The target is small ribosomal subunit protein bS6 from Veillonellaceae.

Target sequence: MNKYEVMFIVKVSDEEAIKSAGKLVQDTIVKNGGTVEKVDEWGRRQLAYEVKKQTEGYYFVIDFTMKPENIKELDRVIKIRESIIRHIIVKQDD

Starting antibody Fv, numbered sequentially along each chain: VH: QVQLQQSGPRLVRPSQTLSLTCAISGDSGGSSIALINWIRQSPSRGLEWLGYTLPFLGGFNDYAVSVKSRITVNPDTSRNQFTLQLNSVTPEDTALYYCARNKSFSNPFYWGQGTLVTVSS VL: QSALTQPASVSGSPGQSITISCTGTSSDVGSYDRVSWYQQHPDKAPKVLLYYVSKRPSGVSSRFSGSKSGNTASLTISGLQAEDQADYHCSSLDSGGRAVFGGGTKLTVL

In silico complex, binder last:
């Protein structure tokens, strides 16, 4: 089990669509044997540059633990979710 | 290892703008830089966080309340450089200024060498 | 902005163990494991010793250990050595990733 942090941006839309994207990431972590330690919602922010034709986004930061071999599946699930326009998964340094 | 190299003038007149640059280089590519912070140190206030930029995830900035009205942090991701601007400086802004990088909020700061800036006439 | 509370100074003899405290609030140290410790020798930039409460980066001696209870984090230095004489700073990040620092602790090795 390693410690990770995922930061991701959701398209600004209705509140339930945003919540659904956040839940997808959390559920995917748990489904793949991980543990969600903390969910931070930064909320709506203006983007300094356009991302997938969006000028604003809703930011999430999630701290979690997971086996390293399962990170690829989490990354895949996030990449295919249309409403998540950018993300990065960062491992804690050793 | 990631290296942070600072540059900028060391003497600034009161009421002018302090401008410092932080250049990032090292093992990881510039496109993987998560957050660049500015922190200053003085005998009276110790270490004081000023703000950060999050250049590669939509470009977002946040600033300390104490300087929020006077501060701008500007990324230049094409040159892997990050600029601090602090407007309307007074002698109270005299300090050793650091840039520092963290890969995420759960990772530590790695610091530049520091730049001593004196604000006096 | 609030600051984290550290003792201004601590001292110890070679070979002893010492502990430096860092007290924040429920909004930073209490809610997040984003606590770091930095060692600073005179005229040098701060250098990371610990992060995420207790994790040591590669190259940091196992003599440095960390813990947290409630709103207080602790740095313990065992087997104290002369080169440990330095300033020690704690930091914590809040919601939104904003950093707060302690006032710093001067460690004297006698």
């Amino acid at each position: 089990m390693n410690k990770y942090e995922v930061m991701f941006i959701v398209k600004v839309s209705d509140e339930e669509a945003i919540k659904s994207a956040g839940k997808l990431v959390q559920d995917t972590i748990v489904k793949n044997g991980g543990t969600v330690e903390k969910v931070d919602e930064w909320g709506r922010r203006q983007l300094a540059y356009e991302v997938k034709k969006q000028t604003e986004g809703y930011y999430f930061v999630i701290d979690f633990t997971m086996k390293p071999e399962n990170i690829k599946e989490l990354d895949r699930v996030i990449k295919i979710r249309e409403s998540i326009i950018r993300h990065i998964i960062v491992k804690q340094d050793d | 290892q990631v290296q942070l190299q600072q540059s900028g003038p060391r003497l600034v007149r009161p009421s002018q703008t302090l401008s410092l640059t932080c250049a990032i280089s090292g093992d990881s590519g510039g496109s993987s830089i998560a957050l660049i912070n500015w922190i200053r140190q003085s005998p009276s206030r110790g270490l004081e966080w000023l703000g950060y930029t999050l250049p590669f995830l939509g470009g977002f900035n946040d600033y300390a309340v104490s300087v929020k009205s006077r501060i701008t942090v500007n990324p230049d991701t094409s040159r892997n450089q990050f600029t601090l601007q602090l407007n309307s400086v007074t002698p109270e802004d005299t300090a050793l200024y650091y840039c520092a990088r963290n890969k995420s909020f759960s990772n530590p700061f790695y610091w530049g060498q520091g730049t001593l800036v004196t604000v006096s006439s | 902005q609030s600051a984290l509370t550290q003792p201004a100074s601590v001292s110890g003899s070679p070979g002893q163990s010492i502990t430096i405290s860092c007290t924040g609030t429920s909004s930073d140290v209490g809610s997040y494991d984003r606590v770091s410790w930095y060692q600073q020798h005179p005229d040098k930039a701060p250098k990371v010793l610990l992060y995420y409460v207790s994790k040591r980066p590669s190259g940091v001696s196992s003599r440095f250990s960390g813990s947290k209870s409630g709103n207080t984090a602790s740095l313990t230095i065992s087997g104290l050595q002369a080169e440990d004489q330095a300033d020690y700073h704690c930091s914590s990040l809040d919601s939104g990733g904003r950093a707060v620092f302690g006032g710093g602790t001067k460690l004297t090795v006698l």

All structures and binding outcomes here are computed predictions, not measurements.

## Variant 1: heavy-chain K103F

Heavy-chain K103, in CDR-H3, rests against target V90 and forms a salt bridge with target D93. For K103F, predicted binding is lower than for the starting design, the first baseline. The phenylalanine finds no lasting contact, and heavy-chain S104 and N107 lose contacts with target V90 and D93, respectively. An aromatic ring probably fits poorly here.

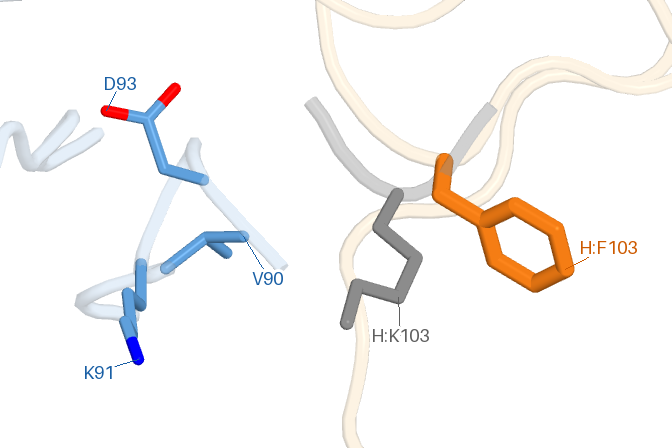
Heavy-chain K103F near target V90, K91 and D93, with the old side chain gray, the new one orange and target residues blue. Only one of the repeated predictions is pictured each time, with dashes for its possible hydrogen bonds; only those that persist from model to model count as bonds in the text.

## Variant 2: light-chain P57N

Light-chain P57, in CDR-L2, only grazes target D94. Modelled binding strength for the P57N variant seems lower than for the baseline. The asparagine does not engage the target, and contacts fade elsewhere, including that of light-chain Y32 with target D40. Proline's rigidity may matter, but the local contacts do not explain the result.

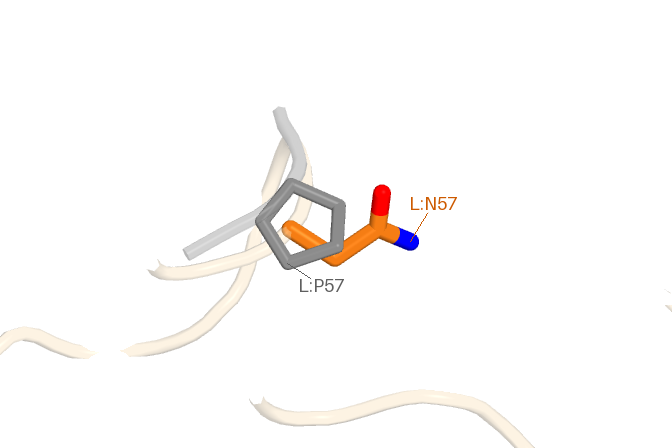
Light-chain P57N, with the old binder overlaid on the new pose.

## Variant 3: heavy-chain G59I

Heavy-chain G59, in CDR-H2, shares a backbone-to-backbone hydrogen bond with target A48. Predicted affinity after G59I stands below that of the baseline. Isoleucine replaces that bond with packing against A48, and heavy-chain G58 loses its bond to target Y49. The loop likely needs glycine's flexibility to align its backbone with the target.

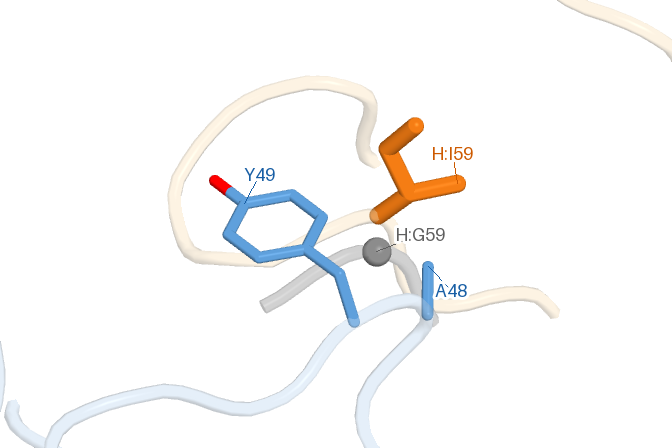
Heavy-chain G59I beside target A48 and Y49.

## Variant 4: light-chain Y52T

Light-chain Y52, in CDR-L2, lies against target K3 and Q92 and hydrogen-bonds to target E37. For Y52T, computed binding to the target is lower. Threonine keeps none of these contacts, and the pose shifts, bringing light-chain R34 near the like-charged target K38. Although it has a hydroxyl, threonine probably lacks the reach to replace tyrosine.

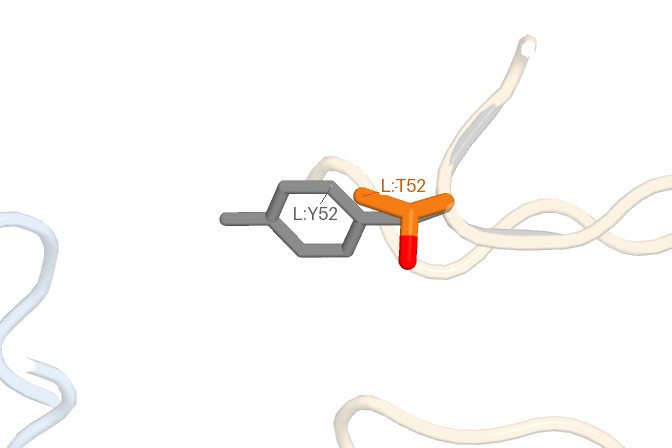
Light-chain Y52T, with the old binder superimposed on the new pose.

## Variant 5: light-chain Y52A

This mutation trims the same tyrosine, which touches target K3, E37 and Q92, to a methyl group. The Y52A variant is predicted to bind more weakly than the baseline. Alanine makes no stable contact, and heavy-chain P55 and G58 lose their bonds to target Y49, as they do with threonine. Together, these variants suggest that the tyrosine helps seat the whole Fv.

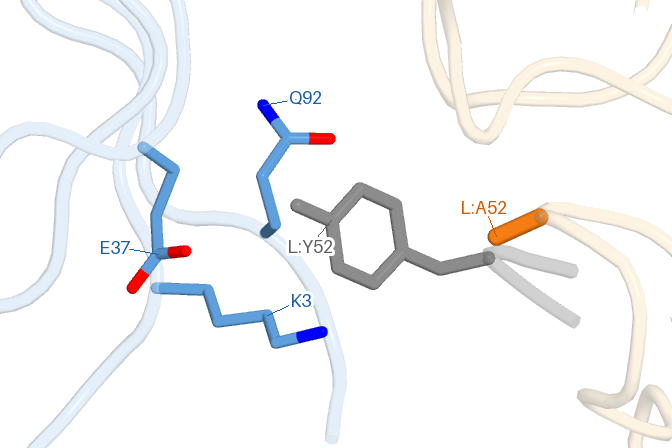
Light-chain Y52A with target K3, E37 and Q92.

## Variant 6: heavy-chain L57W

Heavy-chain L57, in CDR-H2, nestles among target M7, I9, Y59, R86 and H87, and its backbone bonds to Y59. Expected affinity after L57W stands far below that of the baseline. Tryptophan keeps the bond and reaches target I88, but stops packing against Y59, while CDR-H3 loses contacts with target V90 and D93. The site probably accommodates the bulky indole only by disturbing the fit elsewhere.

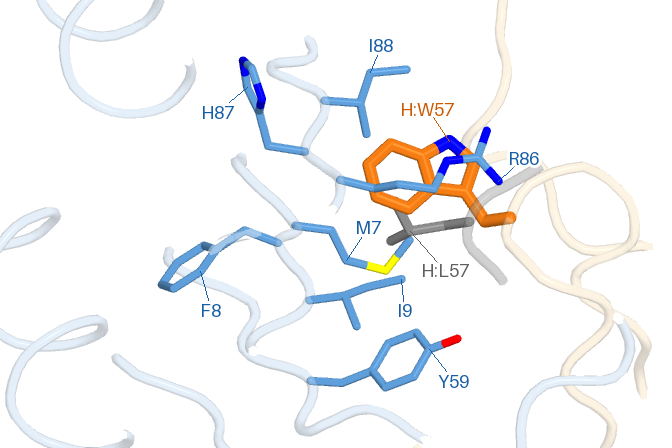
Heavy-chain L57W among target M7, I9, Y59, R86, H87 and I88.

## Variant 7: heavy-chain K103L

Leucine replaces heavy-chain K103, the lysine that touches target V90 and pairs with target D93. For K103L, predicted binding to the target is higher, and this variant becomes the baseline. Leucine only brushes target M7 and V90, while heavy-chain N107 gains a hydrogen bond to the backbone of target K91. The salt bridge appears dispensable, and a modest aliphatic side chain may let the loop settle where phenylalanine does not.

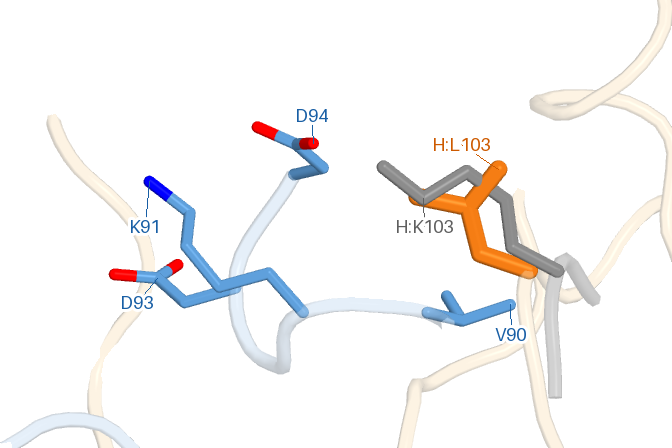
Heavy-chain K103L with target V90, K91, D93 and D94.

## Variant 8: light-chain G97H

Light-chain G97, in CDR-L3, has no persistent contact with the target. Computed binding strength for the G97H variant seems far lower than for the baseline. Histidine packs against and hydrogen-bonds to target D40 and W42, but light-chain Y32 loses its hold on D40 and heavy-chain S106 loses its backbone bond to target E5. The added ring likely crowds out more useful interactions.

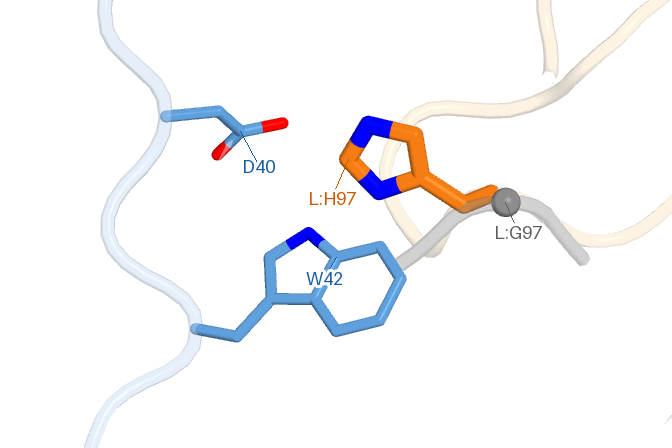
Light-chain G97H beside target D40 and W42.

## Variant 9: heavy-chain L103Y

Heavy-chain L103 sits in light contact with target M7 and V90. Modelled affinity after L103Y stands far below that of the baseline. Tyrosine packs against V90 and heavy-chain I33 gains hydrophobic contacts, but heavy-chain L54 leaves target W42 and heavy-chain F56 loses its bond to target R86. As with phenylalanine, aromatic bulk here seems to unsettle other parts of the interface.

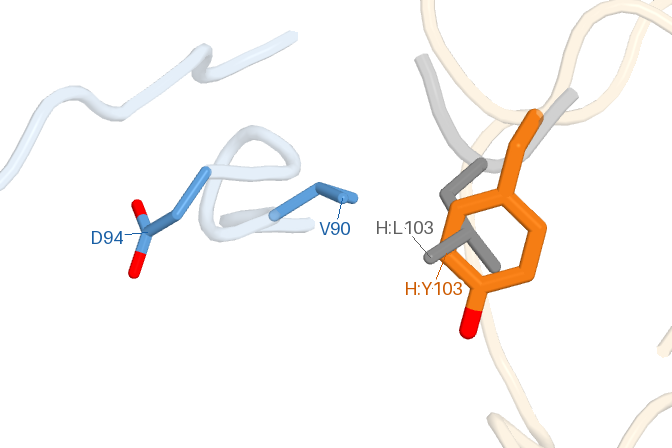
Heavy-chain L103Y near target V90 and D94.

## Variant 10: heavy-chain Y52V

Heavy-chain Y52, in CDR-H2, makes only glancing contact with target W42. For Y52V, binding to the target is predicted to fall. Valine holds no target contact, and despite gains elsewhere, heavy-chain L54 comes away from W42 and heavy-chain N107 loses its bonds to target K91 and D93. The tyrosine may serve mainly to support its own loop.

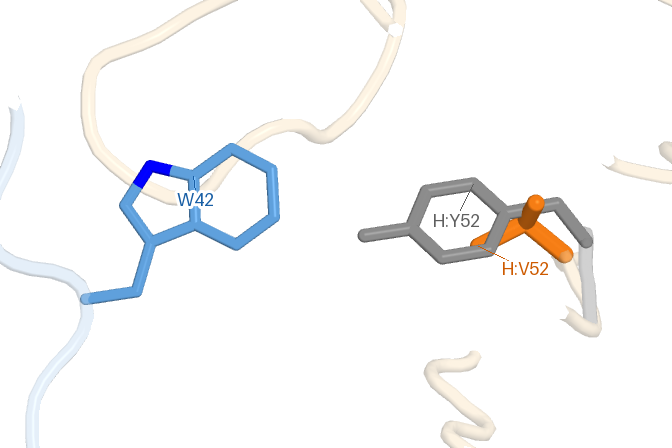
Heavy-chain Y52V with target W42.

## Variant 11: heavy-chain N107S

Heavy-chain N107, in CDR-H3, hydrogen-bonds to the backbone of target K91 and D93 and leans on target Q92. Predicted binding strength for the N107S variant seems lower than for the baseline. Serine retains none of this, and light-chain Y51 and K55 also let go of Q92. It is probably too short to span the gap that the amide bridges.

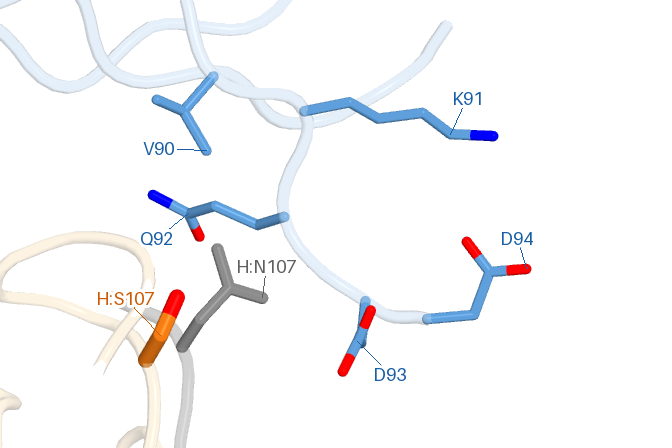
Heavy-chain N107S alongside target V90 through D94.

## Variant 12: heavy-chain F60I

Heavy-chain F60, in CDR-H2, lies against target W42, R45 and Y59. Computed affinity after F60I stands above that of the baseline, so the mutation is carried forward with K103L. Isoleucine keeps those partners and adds target L47, suggesting that a branched aliphatic shape suits this patch better than a flat ring. Polar contacts also rearrange: light-chain S95 replaces light-chain Y32 in bonding to target D40, and light-chain R34 loses its salt bridge to target D63.

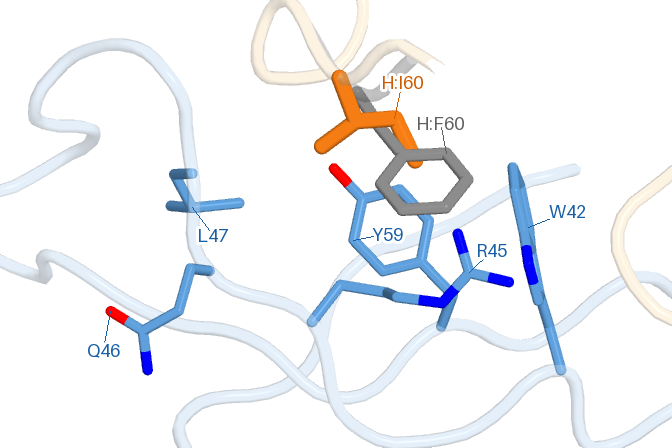
Heavy-chain F60I among target W42, R45, Q46, L47 and Y59.

## Variant 13: heavy-chain F105S

Heavy-chain F105, in CDR-H3, covers target M7, W42 and V61, and its backbone bonds to target E5. For F105S, predicted binding holds steady, and the baseline keeps phenylalanine. Serine gives up the packing but adds a side-chain hydrogen bond to E5, while heavy-chain I33 and L54 pick up contact with M7. These gains may offset the loss of the ring.

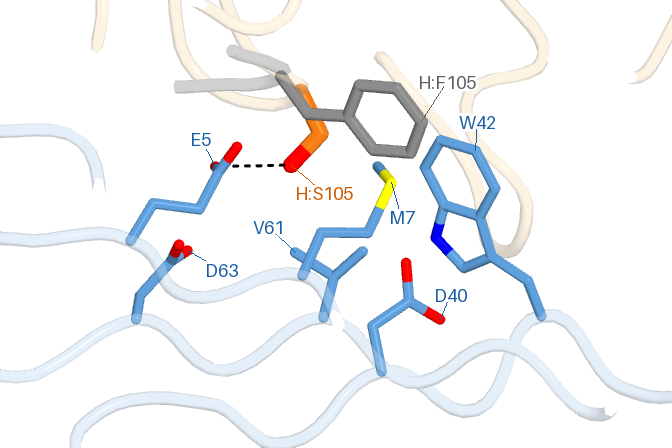
Heavy-chain F105S with target E5, M7, W42 and V61.

## Variant 14: light-chain G97H on the current baseline

Light-chain G97 still makes no lasting target contact with heavy-chain I60 in place. Modelled binding for this G97H variant seems far weaker than for the baseline. Histidine again engages target D40 and W42, and light-chain Y32 and S95 both lose contact with D40. The same result in both backgrounds suggests there is little room here for a large side chain.

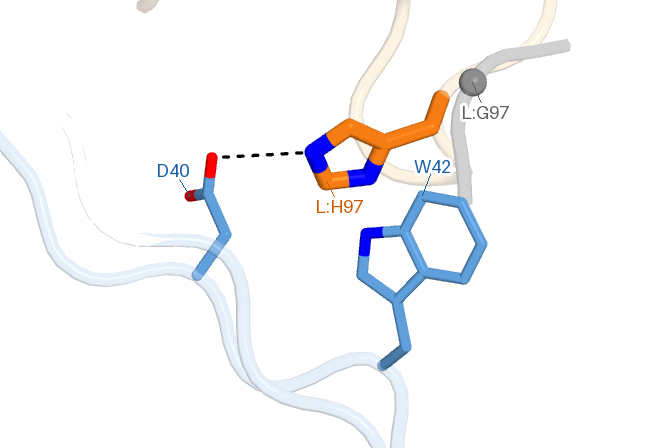
Light-chain G97H next to target D40 and W42.

## Variant 15: heavy-chain S104T

Heavy-chain S104, in CDR-H3, hydrogen-bonds to target E5 and fits against both E5 and target V90. Expected affinity after S104T stands below that of the baseline. Threonine keeps only the V90 contact, and heavy-chain S106 loses its backbone bond to E5. The extra methyl group probably turns the hydroxyl away from the carboxylate.

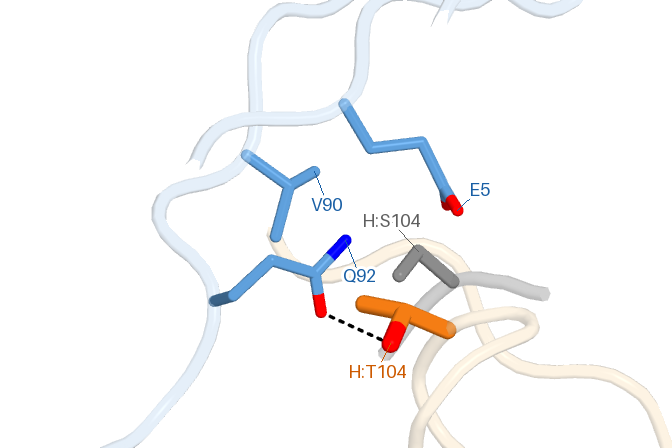
Heavy-chain S104T near target E5, V90 and Q92.

## Variant 16: heavy-chain N107Q

In the current baseline, heavy-chain N107 only skims target V90, K91 and Q92. For N107Q, computed binding to the target is lower. Glutamine bonds to both the backbone and side chain of Q92, but heavy-chain S106 loses its backbone bond to target E5 and heavy-chain L57 stops packing against target Y59. The longer amide may make its bonds at the expense of the surrounding fit.

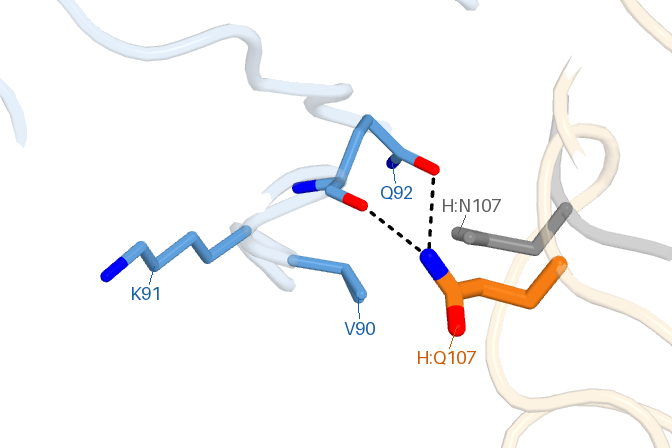
Heavy-chain N107Q beside target V90, K91 and Q92.

## Variant 17: light-chain S31G

Light-chain S31, in CDR-L1, bonds through its backbone to target K38. Predicted binding strength for the S31G variant seems level with the baseline, which keeps serine. Glycine makes the same bond, so the side chain likely contributes little.

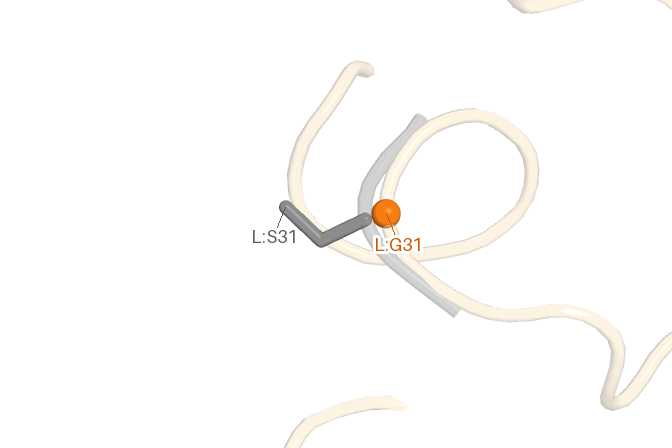
Close-up of light-chain S31G.

## The best design and what the target wants

The best design carries heavy-chain K103L and F60I. It is predicted to bind better than the starting Fv, with moderate confidence in the modelled interface.

Final sequence: VH: QVQLQQSGPRLVRPSQTLSLTCAISGDSGGSSIALINWIRQSPSRGLEWLGYTLPFLGGINDYAVSVKSRITVNPDTSRNQFTLQLNSVTPEDTALYYCARNLSFSNPFYWGQGTLVTVSS VL: QSALTQPASVSGSPGQSITISCTGTSSDVGSYDRVSWYQQHPDKAPKVLLYYVSKRPSGVSSRFSGSKSGNTASLTISGLQAEDQADYHCSSLDSGGRAVFGGGTKLTVL

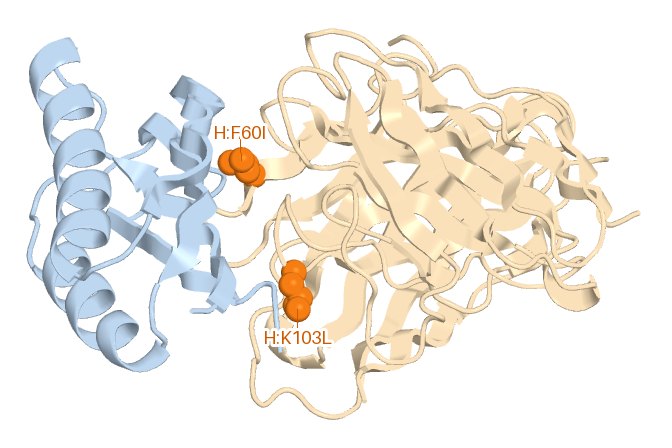
The final complex, with the target pale blue, the binder pale orange and the side chains from heavy-chain F60I and K103L as orange spheres.

The predictions favor medium-sized aliphatic side chains on the heavy chain: L57 in the site around target M7, I9 and Y59, I60 against target W42 and L47, and L103 near target V90. Aromatic rings fare worse at each position. Heavy-chain 105 is more tolerant, accepting either phenylalanine for packing or serine for hydrogen bonding.

Among polar residues, the predictions favor a close match in length and shape. Heavy-chain S104 and S106 hold target E5, asparagine suits heavy-chain 107 better than serine or glutamine, and light-chain Y52 reaches target K3 and E37. Light-chain Y32, R34 and S95 gather around target D40.

The predictions also favor keeping heavy-chain Y52 and G59 and light-chain P57 and G97, although they offer little or no side-chain contact. Above all, they argue against bulky rings at heavy-chain 57 and 103 and light-chain 97, where new local contacts come with losses elsewhere and the largest drops in expected binding.